Recognition of an acyl-CoA thioesterase by a minibinder

A tyrosine at the end of a strand offers a binding partner both an aromatic ring to lean on and a backbone to pair with. It marks the site studied here, on an acyl-CoA thioesterase from an unclassified Sediminibacterium, where the strand runs alongside a helix. The binder is a 66-residue miniprotein. Every structure and outcome below is a computed estimate, and none has been measured.

Target sequence: MNRIKINLPEHFSFSTHLQIRVTDLNYGGHVGNDTVLSLLQEARQQFLQSRGYAELQVESYGLIMADAMVEYKKEMNHLDQIKIEIVATDFDKMGFDLYYKVTIQKNGEEILAVRAKTGMMLFDYQIGKKVSMTDKIIAVLH

Starting binder: SDDWLLIWIFNRPDGDDPAVVVVNKDVPPDELKALAAAVRKQFGVKRVIIAIVKSEDEVEYVEVES

At the start, the binder's N-terminus and first strand pair with the target backbone at Lys73, Tyr72, Val70 and Ala68. The following loop reaches the target's Ile64 and Phe123, and the binder's helix lies against target residues Asp34, Leu37 and Gln41. Each round edits the incumbent, the best design so far, and is judged against it.

Round 1. L5F is predicted to weaken binding. Leu5, in the binder's first strand, rests on the target's Val70 and Tyr72 and pairs with the Val70 backbone. Phenylalanine keeps all this and also reaches the target's Asn33 and Leu37, but the binder's Ser1 loses much of its hold on target residues Tyr72 and Lys73. The larger ring may fit only at the expense of the neighbouring terminus.

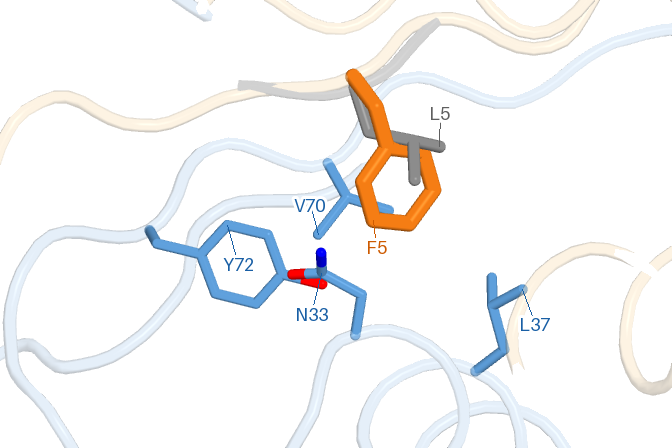
L5F among the target's Asn33, Leu37, Val70 and Tyr72, with the old side chain gray, the new one orange and target residues blue. Here and below, any dashes link polar atoms that lie close in one sampled model; a bond that most other predictions lack is treated as absent in the text.

Round 2. Q42D gives a poorer predicted binder. From the binder's helix, Gln42 hydrogen-bonds to the target's Gln41, Arg44 and Leu37 backbone. Aspartate retains only packing against Gln41. It is shorter and cannot donate a hydrogen bond to a backbone carbonyl, which probably explains why it fails to replace the amide.

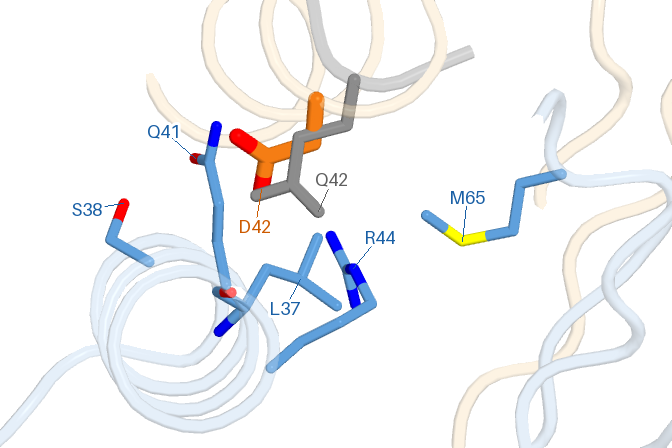
Q42D with the target's Leu37, Ser38, Gln41, Arg44 and Met65.

Round 3. D2E comes out behind in the prediction. Asp2, in the binder's N-terminal loop, only grazes the target's Tyr72 and Lys73, and glutamate finds no lasting partner. The binder's Glu56 gains a hydrogen bond to the target's Asn2, but Ser1 loses its backbone bonds to target Lys73. The cost seems indirect, falling on the adjacent residue.

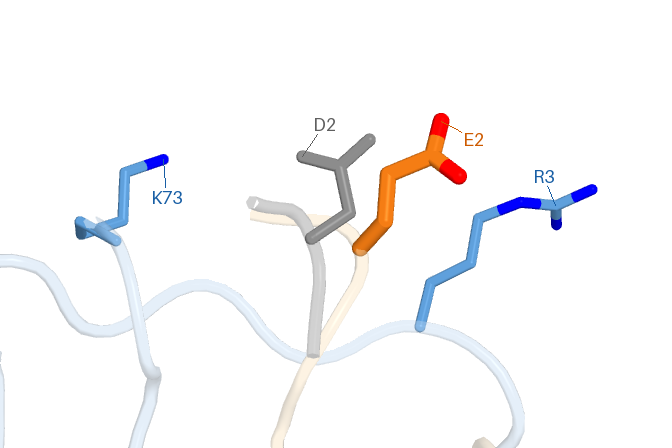
D2E near the target's Arg3 and Lys73.

Round 4. S1R is predicted to destabilize the complex. Ser1 ties the tip of the binder to the target's Tyr72 and Lys73 through hydrogen bonds, whereas arginine makes no stable contact. The binder's Asp2 also ends up near the like-charged target Glu71. A small polar residue apparently tucks in where a long cation does not.

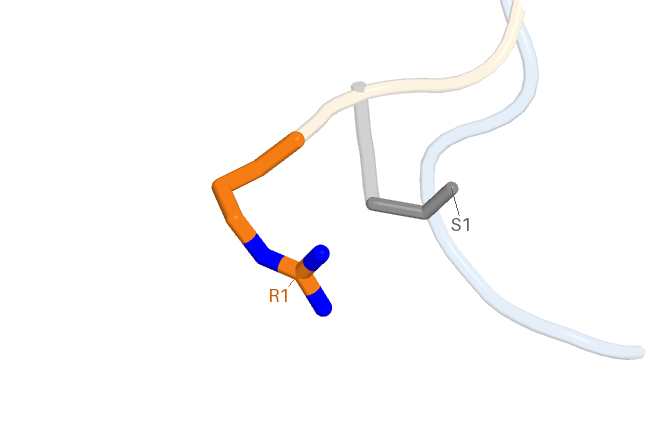
S1R, with the old binder laid onto the new pose and no target residue close enough to draw.

Round 5. With N24W, the design is a poorer predicted binder. Asn24 sits in a binder loop with no regular target contact. Tryptophan reaches the target's Asn2, but the binder shifts and Ser1 loses its hydrogen bonds to the target's Tyr72 and Lys73. A peripheral contact is probably poor compensation for that pairing.

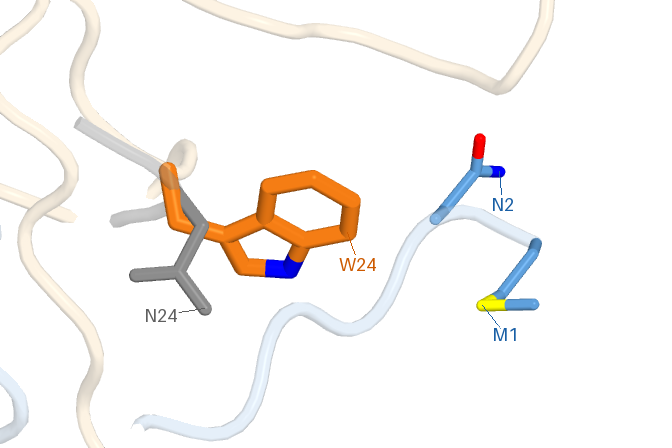
N24W beside the target's Met1 and Asn2.

Round 6. K41R is predicted to strengthen binding and is carried forward. Lys41, on the binder's helix, has no consistent partner, while arginine hydrogen-bonds to Ser38 on the target's helix. The charge is unchanged, so the gain plausibly comes from the guanidinium group's greater reach and wider array of donors.

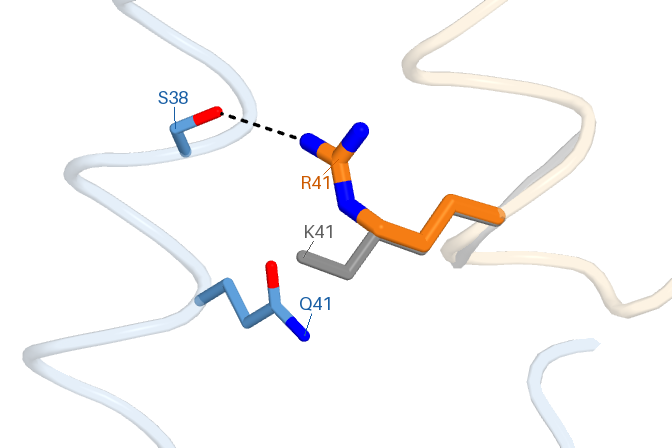
K41R with the target's Ser38 and Gln41.

Round 7. L5W is predicted to destabilize the complex severely. Tryptophan gives up leucine's packing on the target's Val70 and Tyr72, along with the backbone bond to Val70, and lies against the target's Arg3 instead. The binder moves, and its Ser1 loses its hydrogen bonds. Together with round 1, this suggests a space that suits leucine and is increasingly strained by larger rings.

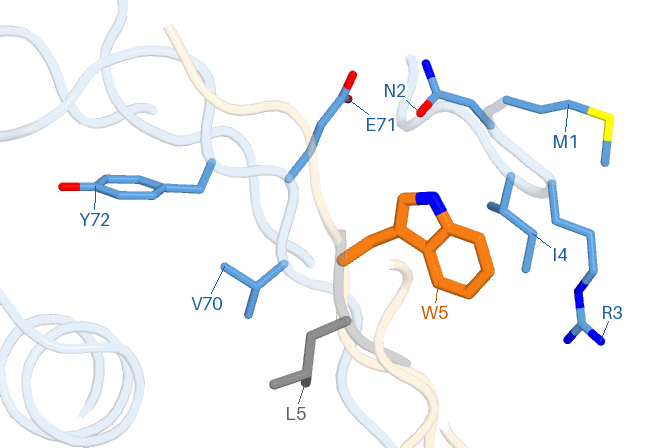
L5W with the target's Met1 to Ile4 and Val70 to Tyr72.

Round 8. D2E, now tried alongside the binder's Arg41, again comes out behind in the prediction. Glutamate once more has no steady partner, and the binder's Ser1 loses the same backbone bonds to the target's Lys73. The repeat supports the idea that the shorter aspartate helps seat the terminus.

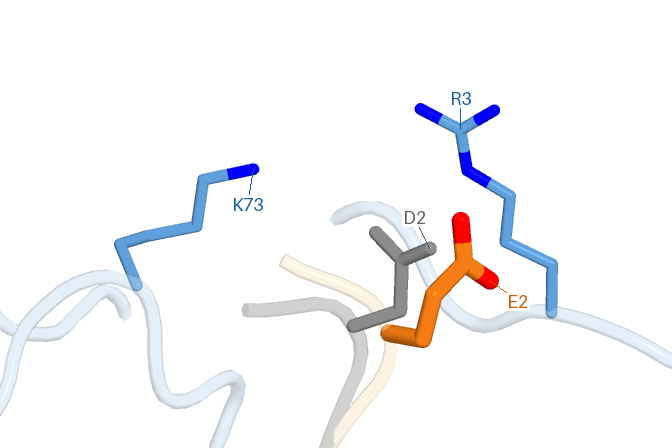
D2E in the Arg41 design, near the target's Arg3 and Lys73.

Round 9. I7V leaves predicted binding about the same, so Ile7 stays. Both residues, in the binder's first strand, pair with the backbone of the target's Ala68 and pack against it. Both are also β-branched and well suited to a strand, and isoleucine's extra carbon seems to add little here.

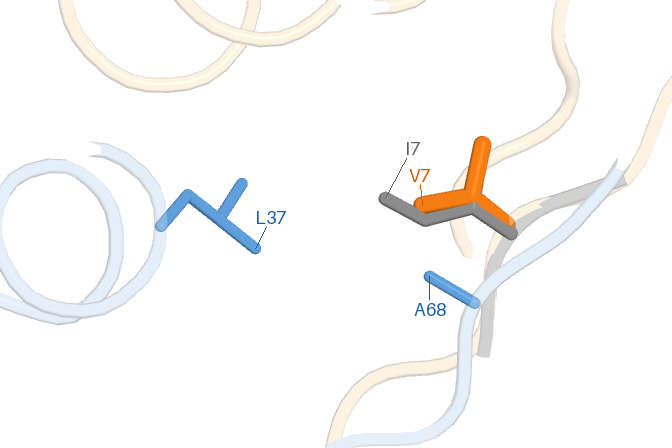
I7V with the target's Leu37 and Ala68.

Round 10. R12F makes no clear difference in the prediction and is not kept. Arg12, in the loop after the binder's first strand, lies on the target's Ile64 and hydrogen-bonds to its Met65 backbone. Phenylalanine does neither, and the binder settles differently: its Ser1 and Asp3 lose bonds to the target's Tyr72, while its Trp4 and Leu5 take up contacts there. The new arrangement may offset the losses.

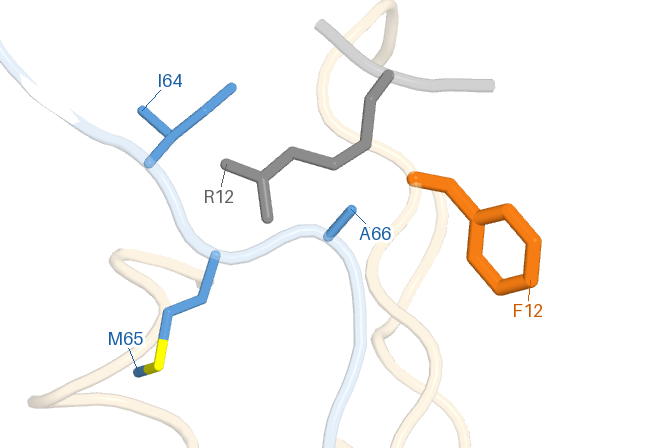
R12F beside the target's Ile64, Met65 and Ala66.

Round 11. I9V is predicted to be neutral, and the incumbent stands. Ile9, just beyond the binder's first strand, brushes the target's Met65 and Ala66. Valine forms a backbone hydrogen bond with Ala66, and the binder's Leu35 gains contact with target Asn33. The contacts do not explain why these additions bring no benefit.

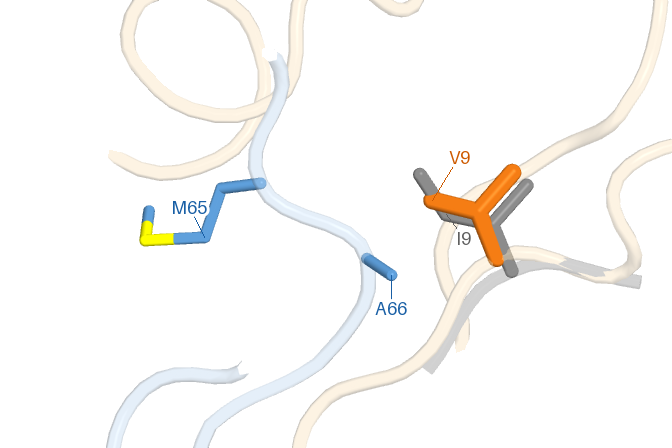
I9V with the target's Met65 and Ala66.

Round 12. A38T is predicted to stabilize the complex and joins Arg41 in the incumbent. Ala38, on the binder's helix, hardly reaches the target's Asp34. Threonine packs against the target's Leu37, although the binder's Ala34 loses its packing on Asp34. A modestly larger side chain with a methyl branch probably fills spare room between the helices.

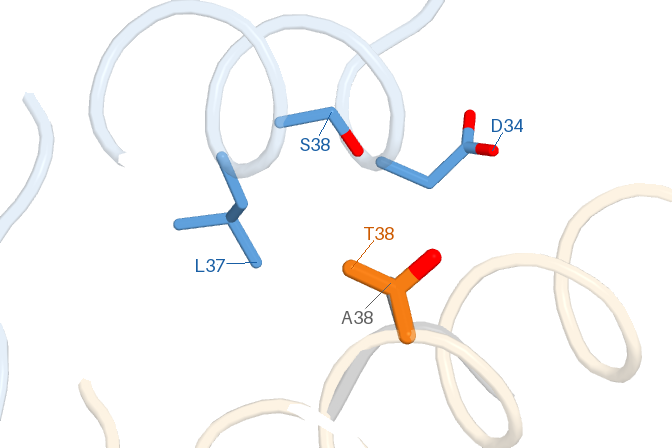
A38T facing the target's Asp34, Leu37 and Ser38.

Round 13. With V20F, predicted binding is essentially unchanged, and valine remains. Neither side chain engages the target from this position in the binder's second strand. The binder's Ile9 gains a backbone bond to the target's Ala66, which, as in round 11, comes with no evident advantage.

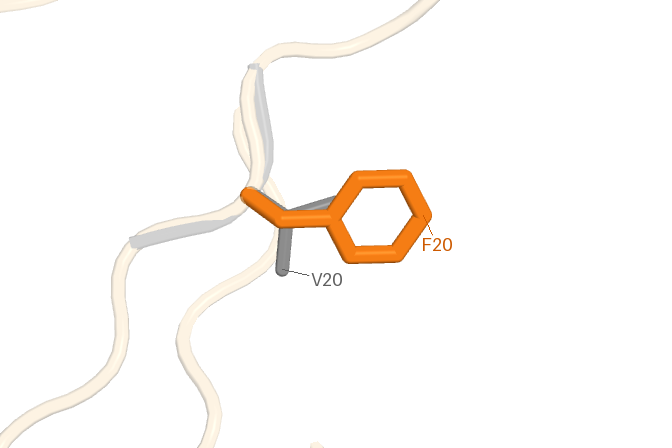
V20F, with no target residue close enough to draw.

Round 14. R12Y is predicted to weaken binding. The binder's Arg12 now packs on the target's Ile64 and Met121 and bonds to its Met65 backbone, and tyrosine preserves none of this. The binder is displaced: its Trp4 meets the target's Tyr72 and Lys73, while its Ser1 loses its bonds to them. Neither aromatic residue reproduces arginine's flexible stem and donor tip, though the contacts leave unclear why only tyrosine carries a penalty.

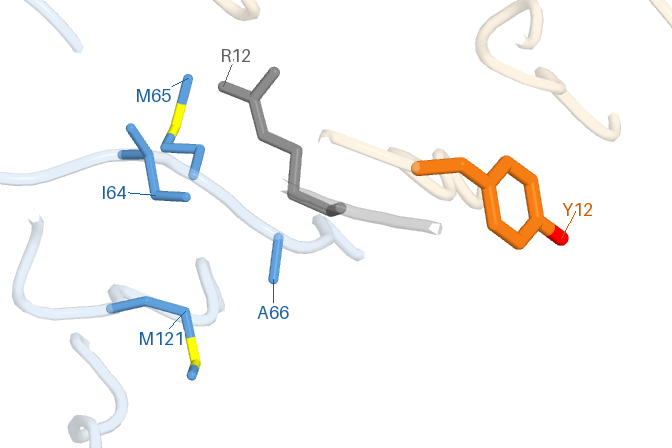
R12Y with the target's Ile64, Met65, Ala66 and Met121.

Round 15. A34G finishes about level in the prediction and is set aside. Alanine and glycine alike only skim the target's Asp34 from the binder's helix, so the methyl group appears to contribute little. A new hydrogen bond from the binder's Trp4 to the backbone of target Asn2 brings no clear gain.

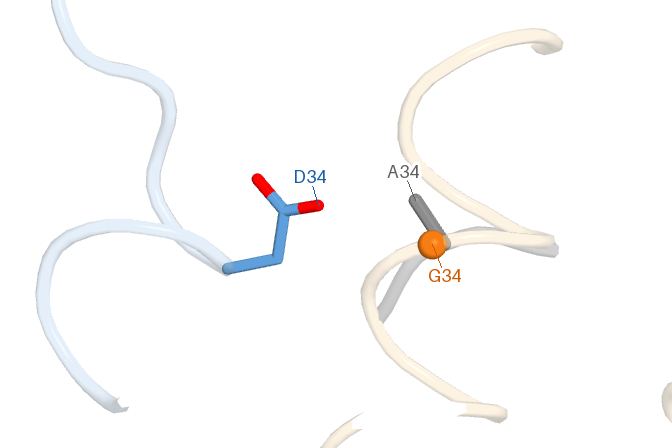
The binder's A34G edit opposite the target's Asp34.

Round 16. A34S neither strengthens nor weakens predicted binding appreciably, so alanine stays. Serine turns the glancing contact with the target's Asp34 into a hydrogen bond. That bond may simply replace those both groups would otherwise make with water.

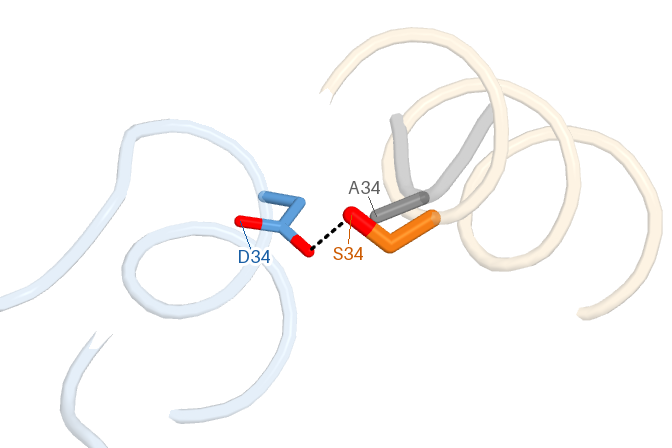
The binder's A34S edit opposite the target's Asp34.

Round 17. D3R yields a better predicted binder and becomes the incumbent. Like aspartate, arginine in the binder's N-terminal loop packs on the target's Tyr72 and pairs with its backbone, but it also hydrogen-bonds to target Asn33. The binder's Leu5, Ile7 and Glu31 gain packing on the target's Asn33, Leu37 and Gly32, respectively. By bridging the target's strand and helix, the long side chain seems to outweigh the loss of the binder's Ser1 backbone bonds to target Lys73.

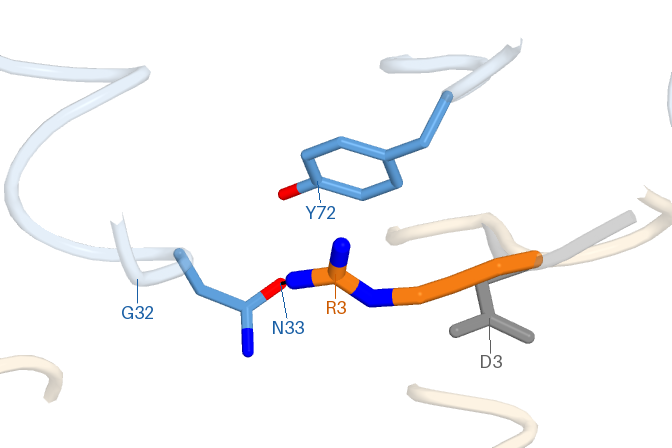
D3R with the target's Gly32, Asn33 and Tyr72.

Round 18. Q42L comes out behind in the prediction. Leucine keeps glutamine's packing on the target's Leu37 and Gln41 but cannot hydrogen-bond to either. The binder's Thr38 and Arg41 gain hydrogen bonds to the target's helix, while the packing added in round 17 disappears. Taken with Q42D, this suggests that the position needs both reach and a hydrogen-bond donor.

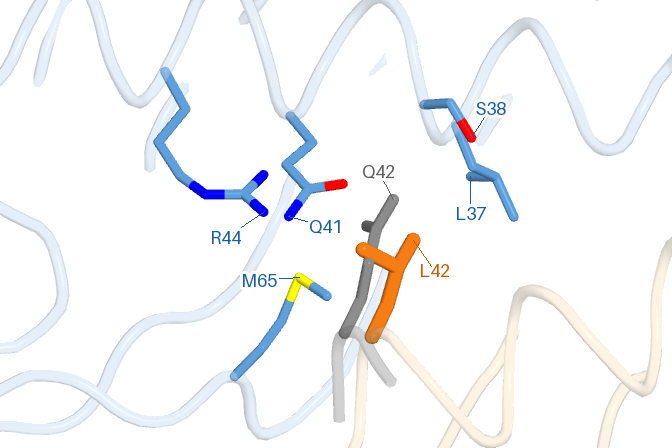
Q42L with the target's Leu37, Ser38, Gln41, Arg44 and Met65.

Round 19. L6Y is predicted to destabilize the complex. Leu6, in the binder's first strand, nestles against the target's Met1, Ile4 and Met69. Tyrosine loses Met1, and the binder's Ile7 and Glu31 come away from the target's Leu37 and Gly32. A rigid ring with a polar tip probably fits this aliphatic patch less well.

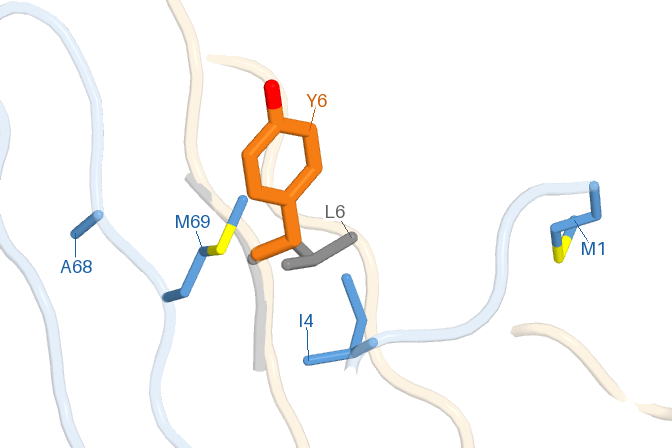
L6Y with the target's Met1, Ile4, Ala68 and Met69.

The best design combines K41R, A38T and D3R. It is a far better predicted binder than the starting design, and its interface is modelled with confidence.

Final binder: SDRWLLIWIFNRPDGDDPAVVVVNKDVPPDELKALAATVRRQFGVKRVIIAIVKSEDEVEYVEVES

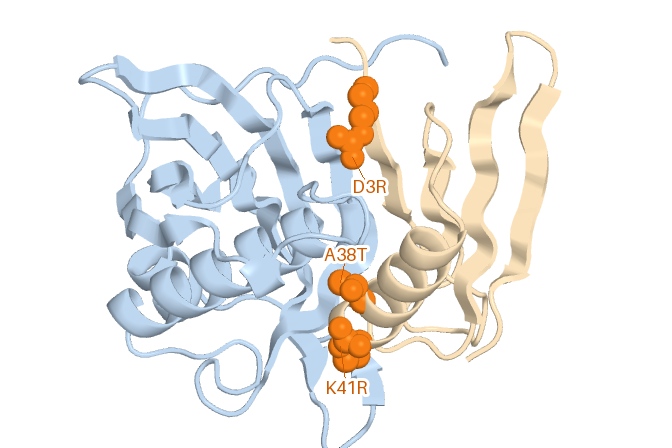
The final complex, with the target pale blue, the binder pale orange and the side chains that differ from the start as orange spheres.

The predictions favor a binder that pairs with the target's strand at Ala68, Val70 and Tyr72, through binder positions 7, 5 and 3. Aliphatic side chains suit this stretch: leucine at 5 against the target's Val70 and Tyr72, leucine at 6 against its Met1, Ile4 and Met69, and isoleucine or valine at 7. At the binder's terminus, Ser1 and Asp2 are preferred to the longer residues tried, while arginine at 3 reaches across to the target's Asn33. The binder's Arg12 links to the target's Ile64, Met65 and Met121, although phenylalanine is tolerated there with a changed pose.

On the binder's helix, the predictions favor threonine at 38 against the target's Leu37, and glutamine at 42 to hydrogen-bond with the target's Gln41 and Leu37 backbone. Arginine is preferred to lysine at 41, though its bond to the target's Ser38 does not persist in the final model. Binder position 34 accepts glycine, alanine or serine. The changes to avoid are aromatic rings at 5 and 6, tyrosine at 12, tryptophan at 24, and aspartate or leucine at 42. Added contacts are not enough in themselves, and they often bring a net predicted loss when the pairing near the target's Tyr72 loosens.